The starting design is an antibody Fv docked on an iron-sulfur cluster biosynthesis family protein from Bacillaceae. CDR-H3 lies in the middle of the site, making backbone hydrogen bonds and nonpolar contacts. The other VH loops cover a neighbouring patch of strands and loops, while VL reaches a helix.

Target: MEIVWEEQAIAKLTQLTDGKQGYVKLIYDSEDCGCGDDGVSTLWFISEPEGNEMVVKTNIGDMLVDQDKLIYMDEEMTIAWVEDFNSFRLKNKNGIINPFMHFYNWVK

Starting Fv: VH: EVQLLESGGGLVQPGGSLRLSCAASGFTLSFETMSWVRQAPGKGLEWVSAIEAFDGSTYYADSVKGRFTISRDNSKNTLYLQMNSLRAEDTAVYYCAKEGMLFYYFNFWGQGTLVTVSS VL: DIQMTQSPSSLSASVGDRVTITCRASQSVEKLLNWYQQKPGKAPKLLIYAASRLYSGVPSRFSGSGSGTDFTLTISSLQPEDFATYYCQQRGFDGWTFGQGTKVEIK

Structure prediction before any mutation:
């Protein structure tokens, strides 16, 4: 499993994290829509991992993912920034996985 | 706040051994990639060894491979460098450094501990 | 392994001068290049990461540029506290490598 950040997404991530100590984690939240088995991806910037995460290599460093959520994720994904909506976008080679991926900063 | 404190340096004869320690506070050591970086007197920085976050994979510079062993004790939040078969060219200040997961920069460094290898 | 070469090895400058230090990688490191400042008897301090990003708390007179193999650190107006040795560093592509350092001395 690999993640590639597009240039505008790198710039925005750097702005949002502002050099602070923390970890970027890709979250798959199946409870967001209330549909049961469909979920929504989000990005968290956290100060402390749980300890059971998997490390995912990217073109700009390491990210974290919960091991039990890997089955909902593709082998290769891309993170883009969509300026018109001030939002990240998660994609794969087949298309858009999450058109408006939220970023939550838990480090403040 | 993040702090790193090295200890265990000293004078040792060639062929001898030392173990360096780096006590970490303000973060969980096993969640971070940690490195030893050394600096010989009057010389530049030289990376020596690293241990990766989470799975603990280890890496060594060619100059120390087979002689040095990096390890950590998560219960003590402490990083170690076991140095065996020491040589005069290993004389240096040894720094413990913490690497950020994004962009792989060393954002926190200890004060260093001096190792002198001399007969 | 990737070799990192800094130029010059040393320089003399006056307060207020514009100082430029270069770093060349033997193969592309994209933007994964960091700059550190070190004063005698002290541990290094991070200045610039990702080639051009200013680390928190670093004065804006420091700037970085470049990508691939050629990188530059610039001090726009040298201050008395900037007399130090500067190192570039890469990690992520074949290991961890520092440049040999550039000593900036008062004229």
């Amino acid at each position: 499993m690999e993640i590639v950040w597009e240039e505008q997404a790198i710039a925005k991530l750097t702005q949002l994290t502002d050099g602070k100590q923390g970890y970027v984690k890709l979250i798959y939240d199946s409870e967001d829509c209330g549909c049961g088995d469909d979920g929504v991806s989000t990005l968290w910037f956290i100060s402390e991992p749980e300890g059971n995460e998997m490390v995912v290599k990217t073109n700009i460093g390491d990210m974290l993912v919960d091991q039990d959520k890997l089955i909902y994720m593709d082998e290769e994904m891309t993170i883009a920034w969509v300026e018109d909506f001030n939002s990240f976008r998660l994609k794969n080679k087949n298309g858009i996985i999450n058109p408006f991926m939220h970023f939550y900063n838990w480090v403040k | 706040e993040v702090q790193l404190l090295e200890s265990g340096g000293g004078l040792v004869q060639p062929g001898g051994s030392l173990r360096l320690s780096c006590a970490a506070s303000g973060f969980t050591l096993s969640f971070e990639t940690m490195s030893w970086v050394r600096q010989a007197p009057g010389k530049g920085l030289e990376w020596v060894s690293a241990i990766e976050a989470f799975d603990g994979s280890t890496y060594y510079a060619d100059s120390v491979k087979g002689r040095f062993t990096i390890s950590r004790d998560n219960s003590k939040n402490t990083l170690y460098l076991q140095m065996n078969s020491l040589r005069a060219e290993d004389t240096a200040v040894y720094y413990c450094a913490k690497e950020g997961m994004l962009f792989y920069y060393f954002n926190f460094w200890g004060q260093g501990t001096l190792v002198t290898v001399s007969s | 392994d990737i070799q990192m070469t800094q130029s010059p090895s040393s320089l003399s400058a006056s307060v207020g001068d514009r100082v430029t230090i270069t770093c060349r990688a033997s193969q592309s490191v994209e933007k994964l290049l960091n700059w550190y400042q070190q004063k005698p008897g002290k541990a290094p301090k991070l200045l610039i990461y990702a080639a051009s990003r200013l680390y928190s708390g670093v004065p804006s007179r420091f700037s970085g540029s470049g990508s691939g193999t050629d990188f530059t650190l610039t001090i726009s107006s040298l201050q008395p506290e900037d007399f130090a040795t500067y190192y570039c560093q890469q990690r992520g592509f074949d290991g961890w490598t520092f440049g040999q350092g550039t000593k900036v001395e008062i004229k």

The structures here are models, and every effect on binding is predicted from them, with nothing measured. Numbering runs sequentially along each chain. Binder residues carry a VH or VL label, and unlabelled residues belong to the target. The parent is the best design so far.

With VH F54D in place, the binder is predicted to fall far short of the parent. In CDR-H2, VH Phe54 rests against Pro49, Gly51, Val55 and Leu64, whereas aspartate reaches only Val55. A short, charged side chain is probably a poor cover for this largely nonpolar patch.

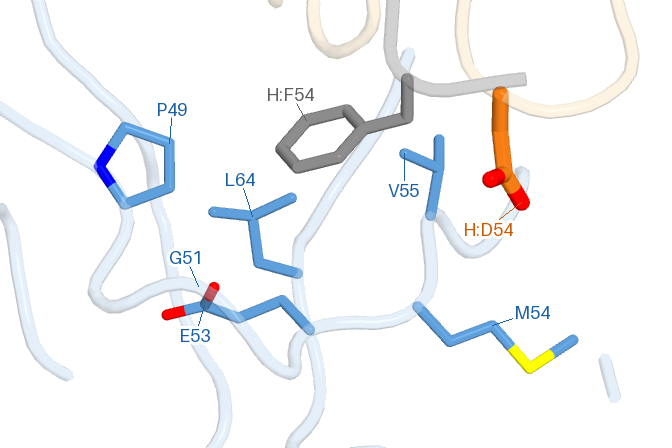
VH F54D near Pro49, Gly51, Val55 and Leu64, with the old side chain gray, the new one orange and target residues blue. These views use one predicted model apiece and draw its polar contacts as dashes; the text goes by what most predictions agree on, which may be fewer bonds.

Modelling VL G95L suggests essentially unchanged binding. Neither glycine nor leucine makes lasting contact from this CDR-L3 position, so the added bulk seems to have nothing to work on. The parent stays.

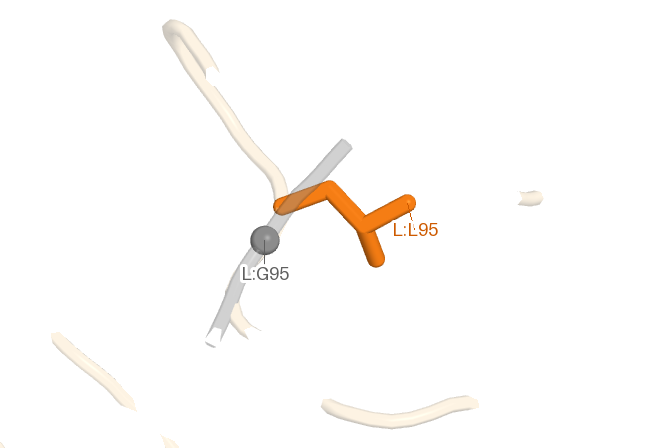
VL G95L, with no target residue close enough to draw.

Next is VH Y105F/F108A with VL L32N, and predicted binding holds about level. VH position 105 is off the interface either way, and VH Phe108 only grazes Gln21. VL Leu32 gives up its packing on Ile60 for an asparagine that brushes Asn59. These contacts look expendable in this combination, but the edits are not kept.

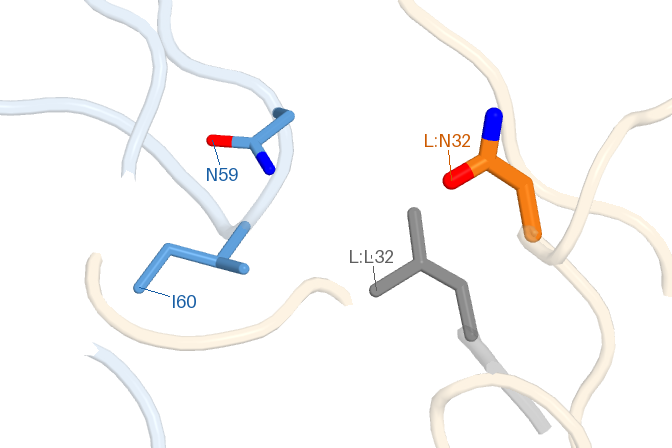
VL L32N beside Asn59 and Ile60.

Introduced together, VH E32L and VL Y49L/Y55F are a large predicted setback. VH Glu32, in CDR-H1, hydrogen-bonds to Gln21 and Tyr23; leucine still leans on Tyr23 but can make neither bond. The VL edits remove only faint contacts with Thr14 and Gly19. I suspect the lost hydrogen bonds, though the edits aren't separated.

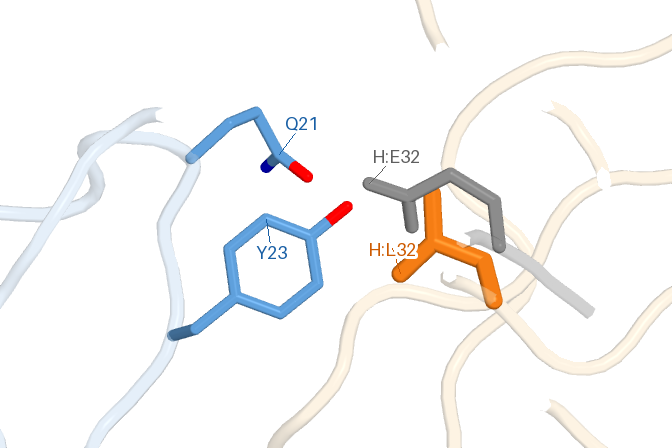
VH E32L beside Gln21 and Tyr23.

The VH F54H/Y104R plus VL Y55K mutant is expected to bind less tightly than the parent. VH His54 contacts Val55 and bonds to its backbone, but abandons the rest of the nonpolar patch. In CDR-H3, VH Arg104 replaces the tyrosine's hydrogen bond to Asp62 with a salt bridge and reaches the Thr58 backbone. VL Lys55 touches nothing, and the salt bridge from VL Lys31 to Glu7 disappears. The new polar contacts apparently don't cover the losses.

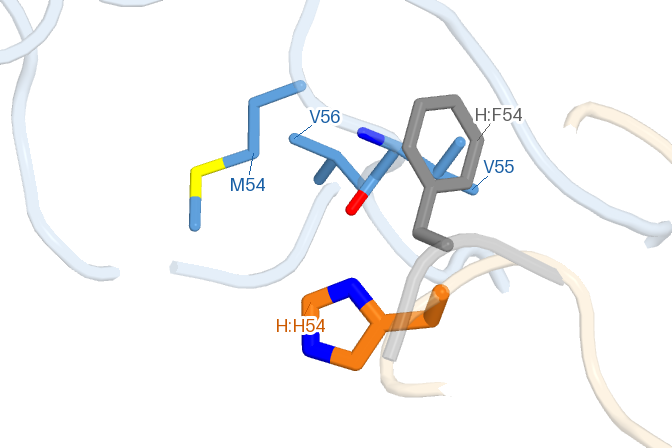
VH F54H near Met54, Val55 and Val56, with the old binder laid onto the new pose.

With VH F31L/E52S and VL G95Q, the model does much worse than the parent. VH Phe31 spans Tyr23, Glu48, Pro49 and Gly51, while leucine keeps Tyr23 and Pro49 and shifts toward Leu64. Serine at VH 52 forfeits the glutamate's salt bridge to Lys57, and VH Phe54 slips off Pro49 and Gly51. VL position 95 again makes no contact, so the VH edits are the likelier cause.

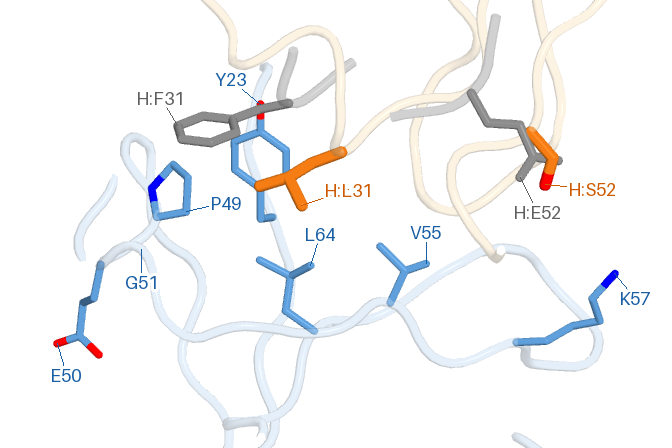
VH F31L/E52S with Tyr23, Pro49, Lys57 and Leu64.

Evaluating VH F31W/F103I with VL R53Q suggests far poorer binding. VH Trp31 retains the phenylalanine's contacts except Gly51, and VL Gln53 sits on Thr14 as arginine did. The bigger change is in CDR-H3, where VH Phe103 packs against Ile10 and Ile60 and pairs backbone to backbone with Ile60. Isoleucine touches Thr14 and Ile60 but loses Ile10 and the backbone bond, which may be the main cost.

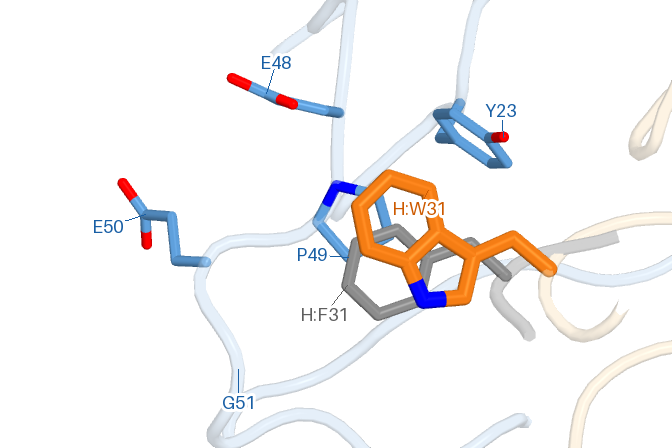
VH F31W against Tyr23, Glu48 and Pro49.

For VH E32Y/L102F with VL R53E, predicted binding worsens sharply. VH Tyr32 loses both of the glutamate's hydrogen bonds and scarcely meets Tyr23. VH Phe102 keeps the leucine's hold on Leu13 and Val24 and adds Ile60 through Met63, while VL Glu53 remains on Thr14. Broader packing at one position evidently doesn't guarantee a better design.

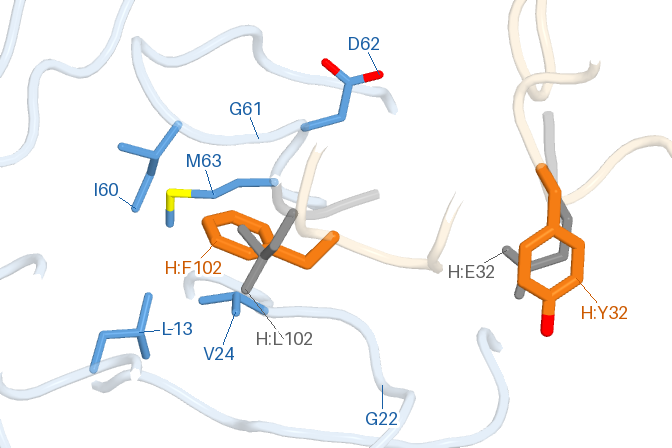
VH E32Y/L102F among Leu13, Gly22, Val24 and Ile60 through Met63.

On its own, VH F31S is a predicted step backward. Serine still touches Tyr23 and Pro49 but no longer Glu48 or Gly51, and VH Phe54 also loses Gly51. This single edit suggests that a large side chain is useful against this target loop.

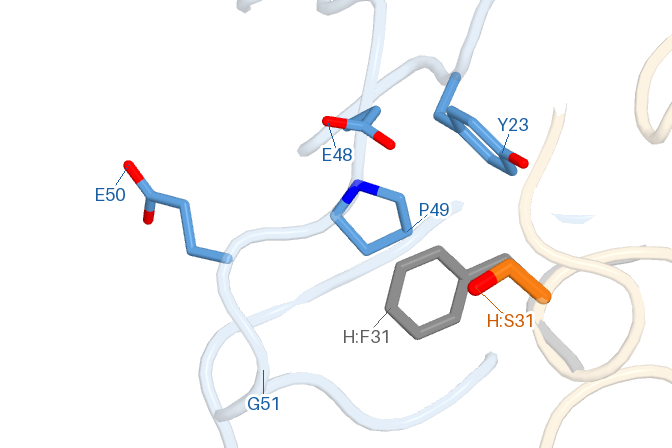
VH F31S near Tyr23, Glu48, Pro49 and Gly51.

The VH F31W/E32D plus VL E30Y mutant is likely to bind more tightly than the parent, according to the model. VH Trp31 covers Tyr23, Glu48 and Pro49, and the shorter VH Asp32 keeps the Tyr23 hydrogen bond while dropping the one to Gln21. In CDR-L1, VL Glu30 had no steady partner, but tyrosine bonds to Glu7, plausibly replacing an unhelpful acid with a donor. The tryptophan also appeared in a much weaker mutant, and no single edit can take the credit. All three carry forward.

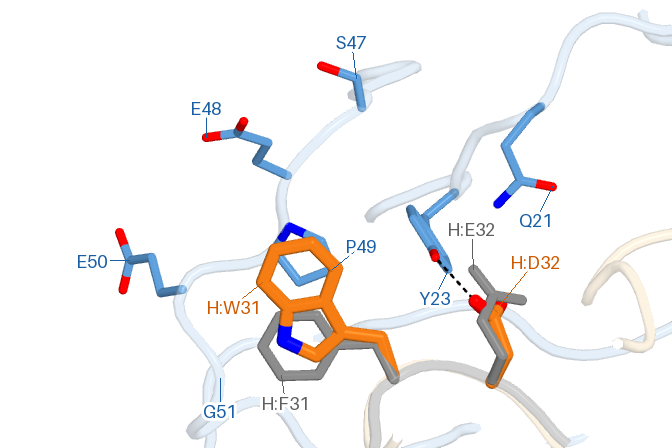
VH F31W/E32D with Gln21, Tyr23, Glu48 and Pro49.

With VH G100N added, the binder outperforms the new parent in prediction. Glycine makes no steady contact from this CDR-H3 position; asparagine just brushes Lys20, Gln21 and Gly22, and VH Phe54 picks up Glu53. Such light contacts don't really explain the gain. The edit is kept.

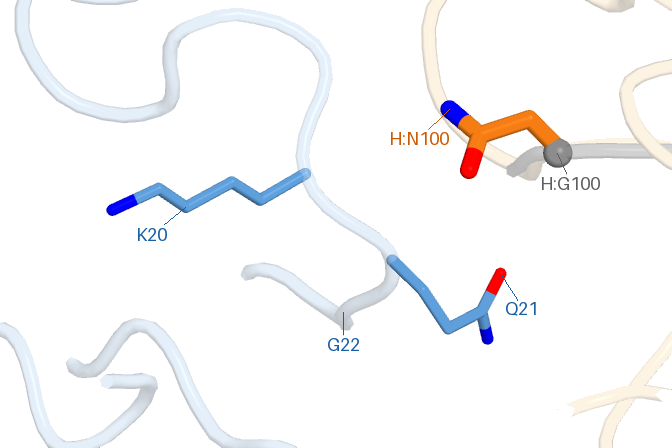
VH G100N beside Lys20, Gln21 and Gly22.

Modelling VL Y49Q/R53Y/F93D suggests better binding. At framework position VL 49, glutamine trades the tyrosine's packing on Thr14 and Gly19 for a hydrogen bond to Asp18. In CDR-L2, VL Tyr53 lies across Ile10, Ala11 and Thr14, where arginine reached only Thr14; a flat ring probably suits this helix face. VL Asp93 drops slight contacts with Lys57 and Thr58. The three go forward together, their individual shares unknown.

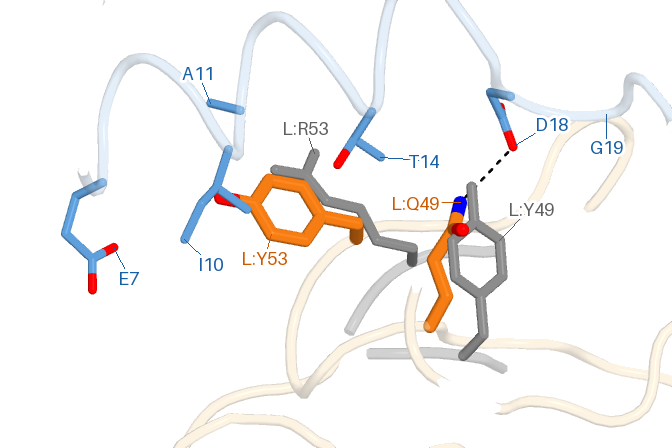
VL Y49Q/R53Y near Ile10, Ala11, Thr14 and Asp18.

Then comes VH D32E with VL Y30I/L32H, and predicted binding drops steeply. VH Glu32 recovers the Gln21 bond, and VL His32 keeps Ile60 while bonding to the Asn59 backbone. However, VL Ile30 loses the tyrosine's contacts with Glu7 and Asn59, and both VL Gln49 and VL Ser56 lose their bonds to Asp18. The weakened VL grip is a reasonable suspect, and the parent stays.

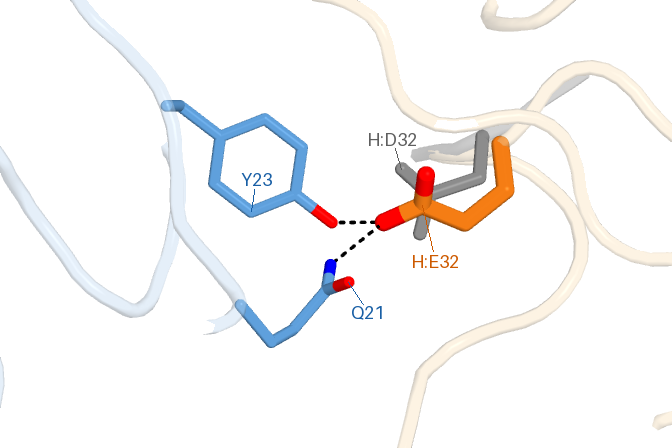
VH D32E beside Gln21 and Tyr23.

Introduced into the parent, VH D32A/F103L with VL L32W is a major predicted loss. VH Ala32 lets go of Tyr23 entirely. VH Leu103 preserves the Ile60 packing and backbone bond but misses Ile10 and Thr14, while VL Trp32 sits on Ile60 as leucine did. VH Tyr104 also loses Asp62. Several anchors weaken at once, so the blame can't be divided.

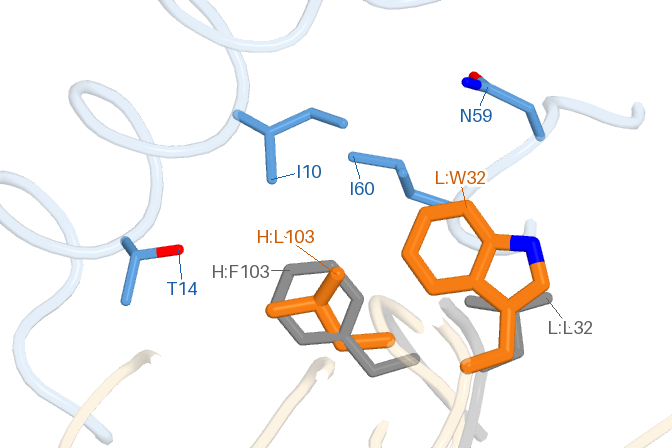
VH F103L and VL L32W around Ile10, Thr14, Asn59 and Ile60.

The VH M101L/Y104K plus VL S56Y mutant is expected to bind far less tightly than the parent. VH Leu101 reproduces the methionine's contacts with Tyr23, Asp62 and Leu64. VH Lys104 forms a salt bridge to Asp62 but sits close to Lys57, where repulsion may offset it. VL Tyr56 keeps the serine's Asp18 contacts and adds Gly19, although VL Gln49 loses its Asp18 bond. None of these edits is kept.

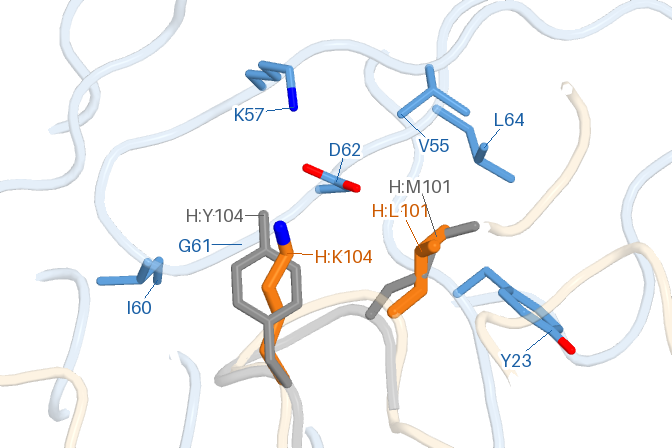
VH M101L/Y104K with Tyr23, Lys57, Asp62 and Leu64.

The best design overall carries VH F31W/E32D/G100N and VL E30Y/Y49Q/R53Y/F93D. It is predicted to bind far better than the start, with a confidently modelled interface.

Final Fv: VH: EVQLLESGGGLVQPGGSLRLSCAASGFTLSWDTMSWVRQAPGKGLEWVSAIEAFDGSTYYADSVKGRFTISRDNSKNTLYLQMNSLRAEDTAVYYCAKENMLFYYFNFWGQGTLVTVSS VL: DIQMTQSPSSLSASVGDRVTITCRASQSVYKLLNWYQQKPGKAPKLLIQAASYLYSGVPSRFSGSGSGTDFTLTISSLQPEDFATYYCQQRGDDGWTFGQGTKVEIK

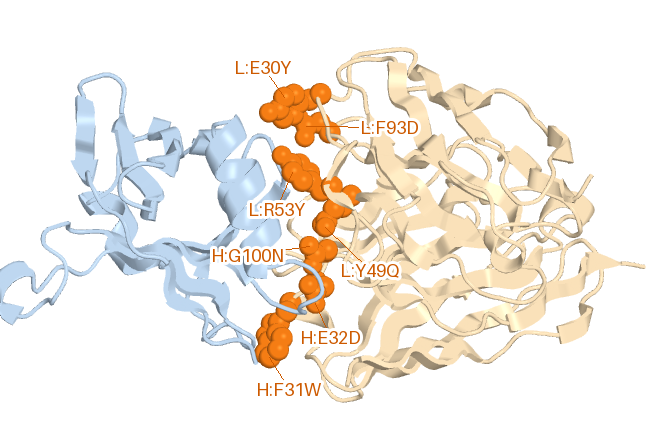
The final complex, with the target pale blue, the binder pale orange and side chains that differ from the start as orange spheres.

For this target, the predictions favor a CDR-H3 core of VH Met101, Leu102, Phe103 and Tyr104, which bonds to the backbone of Ile60 and Asp62 and packs on Ile10, Leu13, Val24 and Leu64. Around it, they favor aromatics at VH 31 and VH 54 over the Pro49 region, an acid at VH 32 to bond with Tyr23, and asparagine over glycine at VH 100. On the helix side, they lean toward tyrosines at VL 30 and VL 53 and a hydrogen bond from VL 49 to Asp18, though these only appeared in combinations.

The clearest things to avoid are serine at VH 31 and aspartate at VH 54. Mutants with no acid at VH 32, an aliphatic residue at VH 103 or a positive charge at VH 104 also all fare worse in the models, always with other edits present.